A binder has an awkward chemical problem to solve on this SMI1/KNR4 family protein from Delftia. The site mixes acidic side chains with aromatic rings, aliphatic patches and exposed backbone, so covering its greasy parts means also finding partners for polar groups that would otherwise bond to water.

The target sequence: MNVLDLLGKYKNIRDAEIPKLGPHRIEKSIPYSGGIMTFEPGFSRPISPMLKKRFEFCSTWDNAYLSQKWLSIDEINNWENDEKINEWVNLRKENSYDGDPLEDYPMRNLAIFAINPYEPEEIYLVWDEGRLEPRVWHYFGAEFYRFNSFRRFLLYINGMMDDADTVREVI

The starting design, a 77-residue minibinder: MIKLTPEEVEEIYKKYDFAVSESPAIRELSKEYLKTKGIDAEVLFIIVVGNNRVVFFRDENGEIYMTRIPIQELLSV

Folding the sequences together gives this model.
């Protein structure tokens, strides 16, 4: 299954959860040019083929998982001016939870993909040197999961993959 | 369930305050879950740890505990 198929499959799963978890809202795709702004001001990365499919599927996805919000390109590219996004990014970078990997990467290799207004959940895009496709790091409070690609992240949330790519610390 | 002293609870909260859930829905589901286990609890706070919620609570006798609840079990309450 390609990225668009996996996004559509997950949407159907989330639709079936509306009676218990409440509604979610998917905004239609918006034409886009340019790259994805990183945490280094003024430095953008090219939109990879997988991310292009993600943003062709939809712009913003509110309540995609519980209260998690998947950001539009405009929201990602305006991250510095969004007080909530800035707060979460700085909190994650500055908290001294041992082994926080965001400190190990240059700012130009990091971007925000998703936040949660009610729980400490974020999704980051992480570019390794020389790679066009970013890795996906999903922070779940005191744990995080690493996925080697956006497609593998989508396999995981669809329940189609073991957690072999995950890195955890548990309380 | 792990029983905790007030001092242990404070130390955990200080270390993990960045991971505390502010979700009213998760708090309410946690209370309901504990009721299904026969516990009428005051939820103190909840720490997000991946697919688990670590719920810190005080029981009817004032004793403080923590328990790890998979999110799937919370959603099934």
């Amino acid at each position: 299954m390609n990225v668009l198929d996996l996004l559509g499959k997950y949407k159907n799963i989330r639709d079936a959860e509306i009676p218990k978890l409440g509604p979610h809202r998917i905004e239609k795709s918006i034409p886009y040019s340019g790259g994805i702004m990183t945490f280094e001001p003024g430095f953008s990365r090219p939109i990879s083929p997988m991310l292009k499919k993600r943003f062709e599927f939809c712009s913003t996805w509110d309540n995609a998982y519980l209260s998690q919000k998947w950001l539009s390109i405009d929201e990602i590219n305006n991250w510095e001016n969004d007080e909530k996004i800035n707060e979460w990014v700085n909190l994650r970078k500055e908290n001294s939870y041992d082994g926080d990997p965001l400190e190990d990467y240059p700012m130009r290799n990091l971007a925000i993909f998703a936040i949660n207004p009610y729980e400490p959940e974020e999704i980051y895009l992480v570019w390794d040197e020389g790679r066009l496709e970013p890795r996906v790091w999903h922070y779940f409070g005191a744990e995080f999961y690493r996925f080697n690609s956006f497609r593998r992240f989508l396999l995981y949330i669809n329940g189609m993959m073991d957690d072999a790519d995950t890195v955890r610390e548990v309380i | 369930m792990i029983k905790l002293t007030p001092e242990e609870v404070e130390e955990i909260y200080k270390k993990y305050d960045f991971a505390v859930s502010e979700s009213p829905a998760i708090r309410e589901l946690s209370k309901e879950y504990l009721k299904t286990k026969g516990i009428d609890a005051e939820v103190l706070f909840i720490i997000v740890v991946g697919n688990n919620r670590v719920v810190f609570f005080r029981d009817e006798n004032g004793e403080i505990y923590m328990t790890r609840i998979p999110i799937q079990e919370l959603l099934s309450v």

Every structure and change in binding described here is predicted, not measured. Each variant is built on the running best and compared with it.

## Variant 1: E22D

With E22D in place, the binder is predicted to bind far better. Both Glu22 and Asp22, in a binder loop, make a backbone hydrogen bond to the backbone of target Tyr118, while binder Phe18 loses contact with target Leu91. The shorter acid may suit the loop's shape, but the contacts do not explain the gain. Asp22 is carried forward.

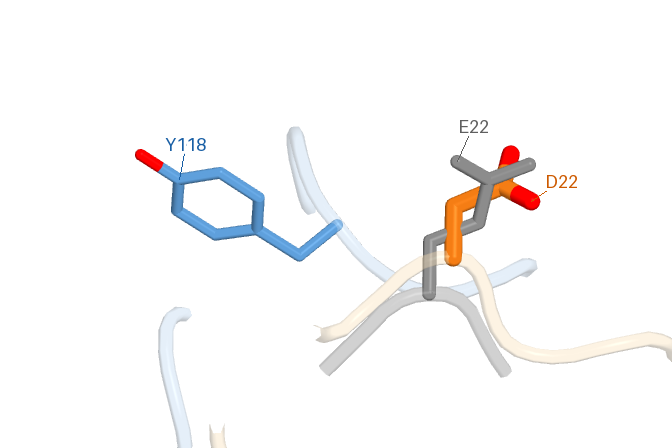
E22D beside target Tyr118, with the old side chain gray, the new one orange and the target blue. The close-ups each come from a single predicted structure, whose polar contacts are dashed; only those that persist from model to model count as bonds in the text.

## Variant 2: G50N

For binding to the target, G50N is predicted to be harmful. Binder Gly50, in a loop, bonds backbone to backbone with target Phe140. Asn50 keeps that bond, hydrogen-bonds to target Glu143 and rests against Tyr145. These contacts may come at the price of a backbone shape that glycine adopts more easily. Gly50 stays.

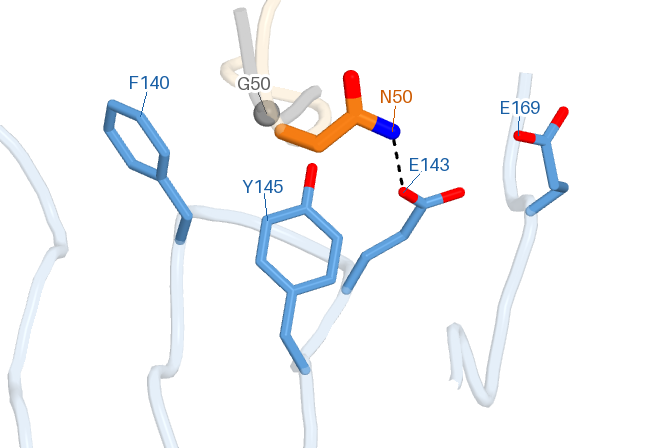
G50N near target Phe140, Glu143 and Tyr145.

## Variant 3: G50R

The model says G50R weakens the interface. Arg50 retains the backbone bond, lies against target Phe140 and Tyr145, and forms a salt bridge with Glu143. Even a complementary charge does not pay off, again suggesting that the loop prefers glycine. The substitution is dropped.

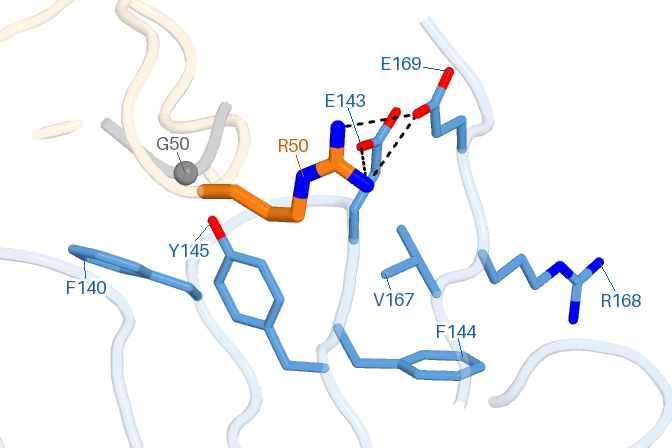
G50R near target Phe140, Glu143 and Tyr145.

## Variant 4: A25F

Predicted affinity with A25F improves on the running best. Ala25, in the binder's second helix, has no lasting contact with the target, whereas Phe25 reaches target Leu66. Covering that hydrophobic side chain with a ring is a likely source of the gain, and Phe25 is kept.

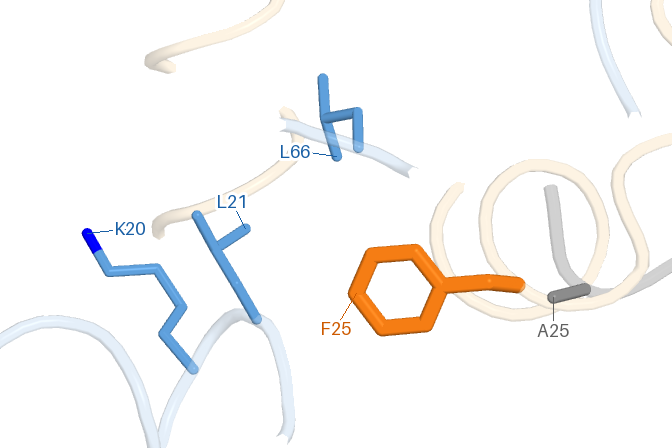
A25F with target Lys20, Leu21 and Leu66.

## Variant 5: Y16L, V48H, G50Y and R53K

With Y16L, V48H, G50Y and R53K in place, the binder is expected to bind far worse. Binder Leu16 still touches target Ile171, and Lys53 preserves the salt bridge to target Glu119. But His48, in the first strand, loses valine's contact with target Pro120, and binder positions 48, 50 and 23 lose their backbone bonds to target Ala142, Phe140 and Tyr118. Disrupted backbone pairing is a plausible cause, though no single substitution can be blamed. None is kept.

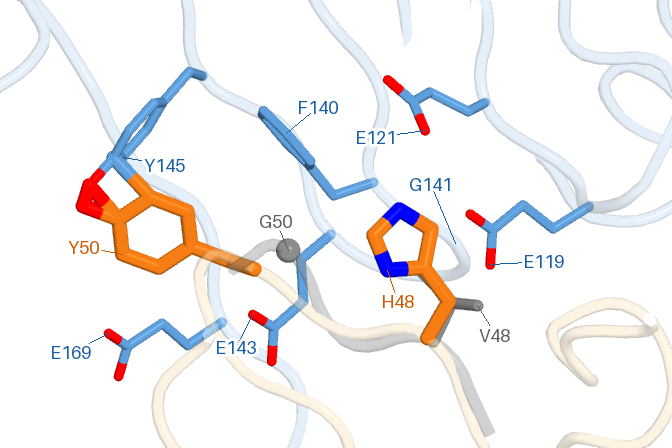
V48H and G50Y among target Glu119, Phe140, Gly141 and Tyr145.

## Variant 6: K15R, Y16F, A19F and F25P

Together, K15R, Y16F, A19F and F25P are predicted to harm binding. Binder position 15 makes no steady contact either way, and Phe19 covers target Gly141 and Ala142 as alanine does. Phe16 lets go of target Ile171, Pro25 gives up target Leu66, and binder Ser23 loses its backbone bond to target Tyr118. Any of these losses could contribute, and the set is discarded.

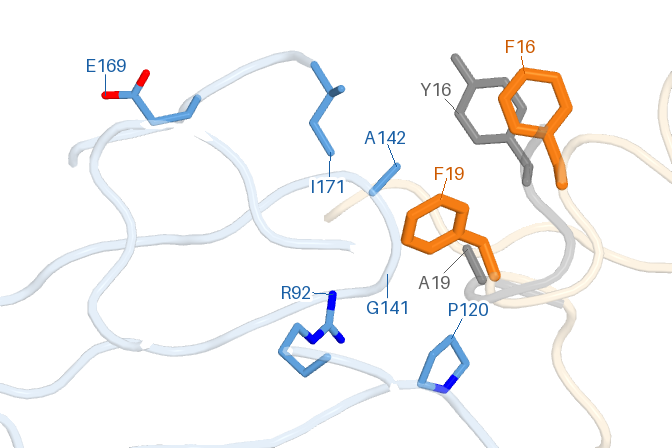
A19F and Y16F with target Gly141, Ala142 and Ile171.

## Variant 7: D17E

The model says D17E leaves the interface about as strong as before. Neither acid at this binder loop position steadily touches the target, so the extra methylene probably has little to act on. Asp17 stays.

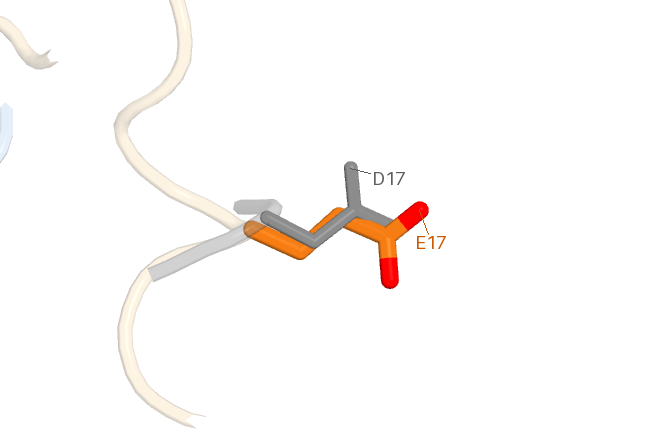
D17E, with no target residue close enough to draw.

## Variant 8: V20A, D22N, V49I and L75Q

Computed affinity declines from the running best with V20A, D22N, V49I and L75Q. Binder Ala20 still grazes target Pro120, Asn22 keeps the backbone bond to target Tyr118, and Ile49 still meets target Glu143. In the third helix, Gln75 stays against target Leu21 and adds a hydrogen bond to Tyr65. These contacts offer no clear reason for the decline, and the variant is set aside.

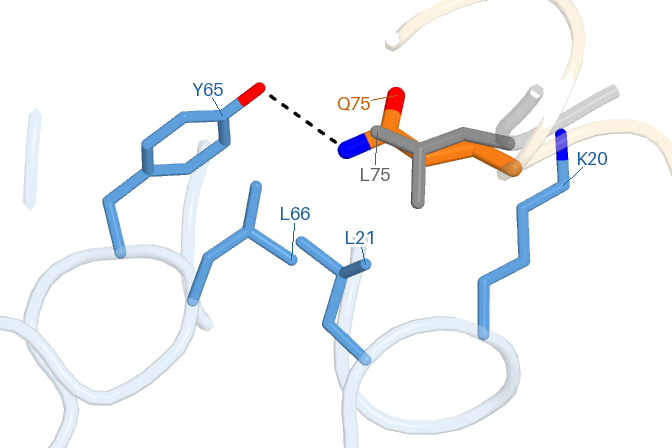
L75Q near target Lys20, Leu21, Tyr65 and Leu66.

## Variant 9: F18Y

With F18Y in place, the binder is predicted to bind about the same. Either ring at this loop position sits against target Leu91, Asn95 and Ala142, and the added hydroxyl appears to find no partner on the target. Phe18 stays.

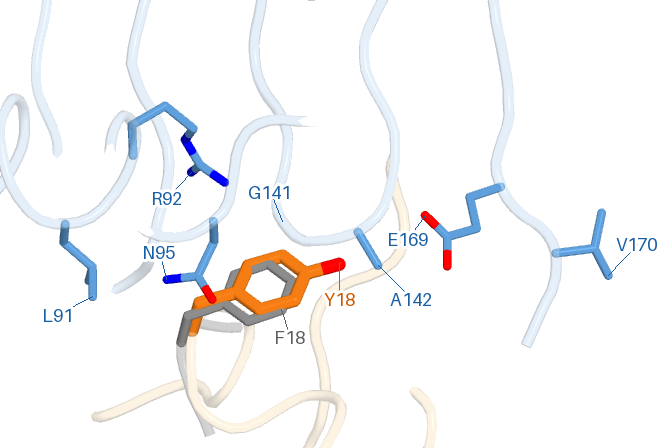
F18Y beside target Leu91, Asn95 and Ala142.

## Variant 10: V49R

For predicted binding, V49R is essentially inconsequential. In the binder's first strand, Arg49 leans on target Glu143 just as valine does, without forming a salt bridge. Opposite charges can be neighbors without pairing usefully. The running best is unchanged.

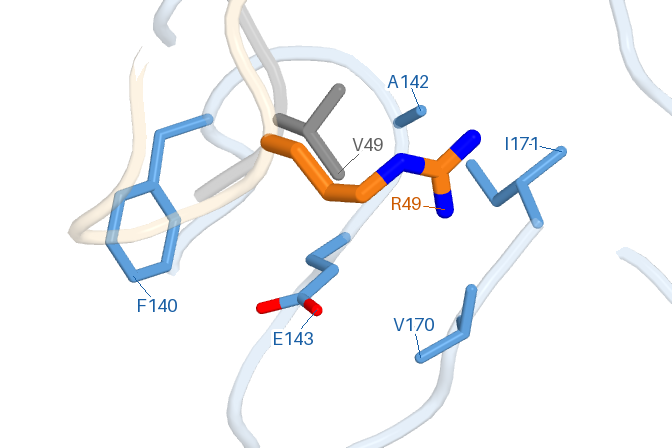
V49R near target Phe140, Ala142 and Glu143.

## Variant 11: S23N

According to the model, S23N greatly weakens the interface. Binder Ser23, in a loop, bonds backbone to backbone with target Tyr118 and nestles against Glu119. Asn23 trades these for a hydrogen bond to target Ser67 and simple contact with Tyr118. Nearby, binder Phe25 shifts from target Leu66 to Gly22, suggesting that the larger side chain displaces this segment. Ser23 stays.

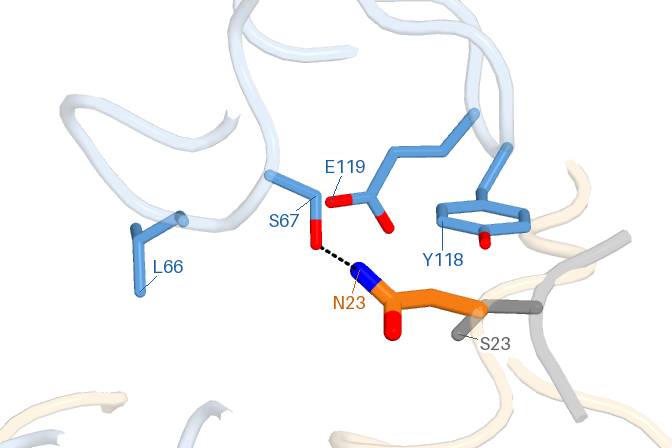
S23N with target Leu66, Ser67, Tyr118 and Glu119.

## Variant 12: D22L

Predicted affinity with D22L shows no real departure from the running best. Binder Leu22 keeps the backbone bond to target Tyr118, so a negative charge seems unnecessary here. Why both leucine and aspartate fare better than glutamate remains unclear. Asp22 is retained.

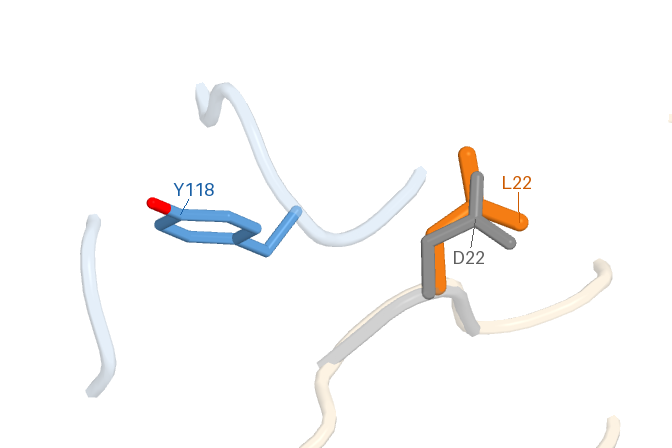
D22L beside target Tyr118.

## Variant 13: Y16R, F18Y, I26M and N51D

With Y16R, F18Y, I26M and N51D in place, the binder is predicted to bind far worse. In the running best, binder Tyr16 touches target Ile171, Phe18 meets target Leu91, Asn95 and Ala142, Ile26 skims target Leu66 and Glu119, and Asn51 hydrogen-bonds to target Tyr145 and Tyr156. The variant cannot be placed reliably on the target, so its contacts are unknown. F18Y is neutral alone, which points toward the other substitutions or their combination. All are dropped.

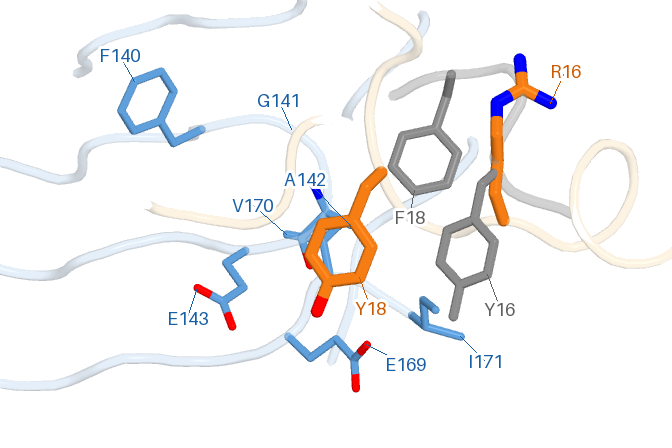
F18Y and Y16R, laid onto the earlier design's pose, near target Ala142, Val170 and Ile171.

## Variant 14: V48A

V48A is computed to be harmful to binding. Binder Val48 fits among target Glu119, Pro120, Phe140 and Gly141. Ala48 keeps the backbone bond to target Ala142 but, of that cluster, reaches only Pro120, and binder Ser21 and Ser23 no longer press against target Glu119. Alanine probably leaves the space underfilled, and Val48 stays.

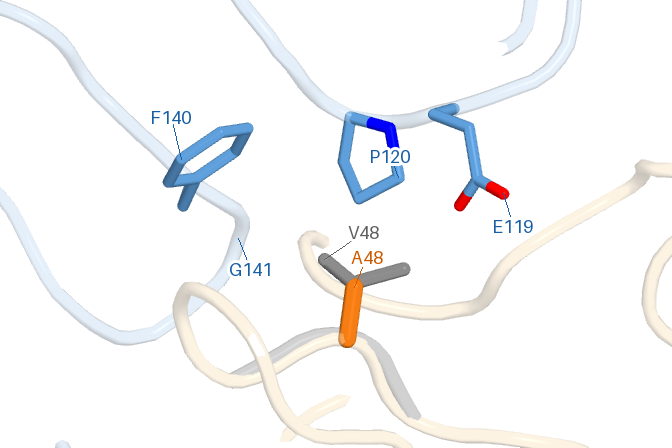
V48A among target Glu119, Pro120, Phe140 and Gly141.

## Variant 15: N51P

The model says N51P leaves binding roughly intact. Binder Asn51, in a loop, hydrogen-bonds to target Tyr145 and Tyr156, while Pro51 only brushes target Phe140, Glu143 and Tyr145. Those bonds may be worth little, or proline's rigidity may offset their loss. The running best keeps Asn51.

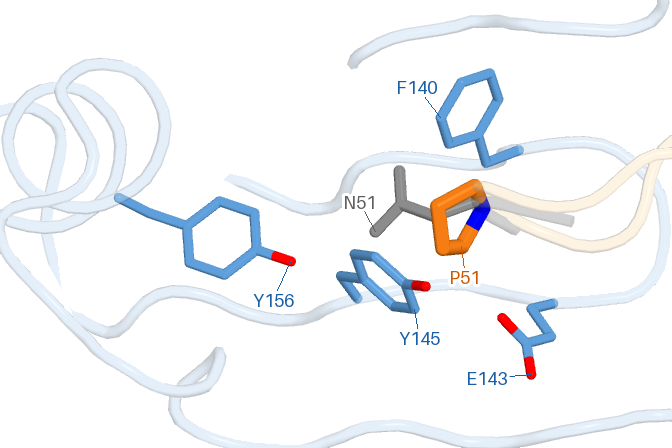
N51P near target Phe140, Glu143, Tyr145 and Tyr156.

## Variant 16: Y16F, D17E, V49A and N51W

Modelled affinity improves over the running best with Y16F, D17E, V49A and N51W. Binder Trp51 gives up asparagine's bond to target Tyr145, keeps a hydrogen bond to Tyr156, and settles among the rings of Tyr65, Phe140, Tyr145 and Tyr156. Binder Phe16 touches target Ala142 as well as Ile171, Ala49 eases away from target Glu143, and Glu17 has no steady contact. The aromatic packing is an attractive explanation, but no variant isolates it. All four substitutions are carried forward.

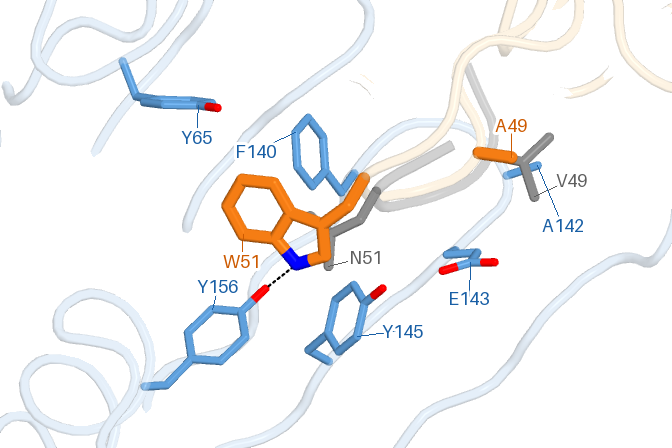
N51W and V49A with target Tyr65, Phe140, Glu143, Tyr145 and Tyr156.

## Variant 17: G50N beside Trp51

With G50N added to the new running best, the binder is expected to bind far worse. Asn50 preserves glycine's backbone bond to target Phe140, contacts Phe140, Glu143 and Tyr145, and hydrogen-bonds to Glu143. Added contacts again fail to help, consistent with strain in the loop. Gly50 stays.

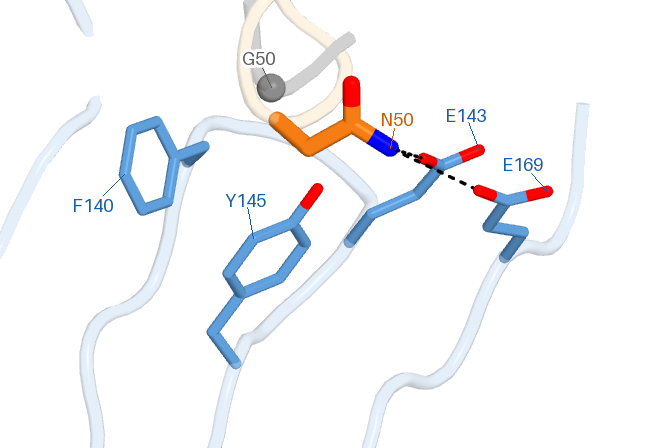
G50N beside target Phe140, Glu143 and Tyr145.

## Variant 18: S23N in the new background

For binding, S23N is predicted to be very harmful here too. This time binder Asn23 touches target Tyr118 and Glu119 and hydrogen-bonds to Glu119, but serine's backbone bond to Tyr118 again disappears. That shared loss is a likely reason for both results. Ser23 is retained.

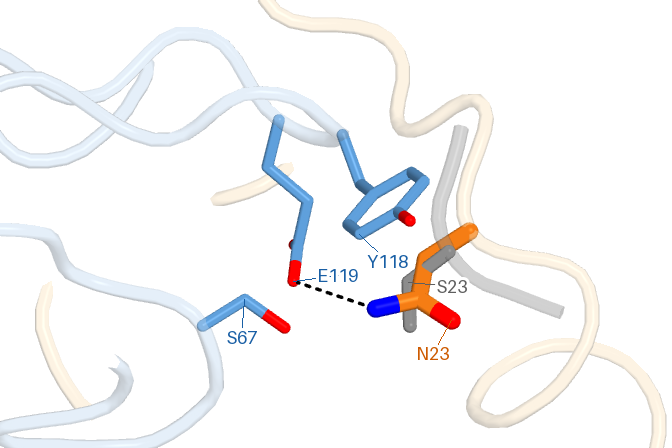
S23N near target Ser67, Tyr118 and Glu119.

## What this target wants

The overall best is variant 16, which carries Y16F, D17E, E22D, A25F, V49A and N51W. It is predicted to bind far better than the starting design, and its interface is modelled with confidence.

Its sequence: MIKLTPEEVEEIYKKFEFAVSDSPFIRELSKEYLKTKGIDAEVLFIIVAGWNRVVFFRDENGEIYMTRIPIQELLSV

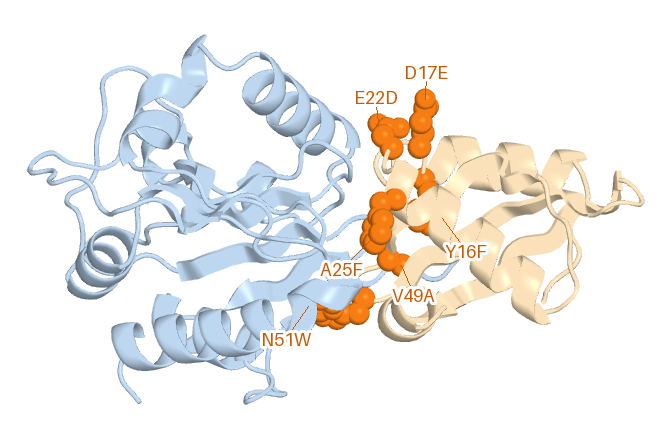
The final complex, with the target pale blue, the binder pale orange and side chains that differ from the start as orange spheres.

The predictions favor a binder that preserves backbone pairing: its positions 22 and 23 with target Tyr118, 48 with target Ala142, and 50 with target Phe140. Among the residues tried, that means a small serine at 23, a space-filling valine at 48 and glycine at 50, with aspartate or leucine preferred to glutamate at 22.

Around this core, they favor hydrophobic cover, with binder Phe25 on target Leu66 and, less certainly, binder Trp51 in the target's aromatic cluster. Binder Arg53 and Arg68 pair with target Glu119 and Glu143, though neither is tested alone and Arg68 also lies near the like charge of target Arg168. Binder positions 17, 18 and 49 tolerate the single substitutions tried.

The changes to avoid are shrinking binder Val48, putting asparagine at 23 and giving position 50 a side chain, even one that makes appealing new contacts.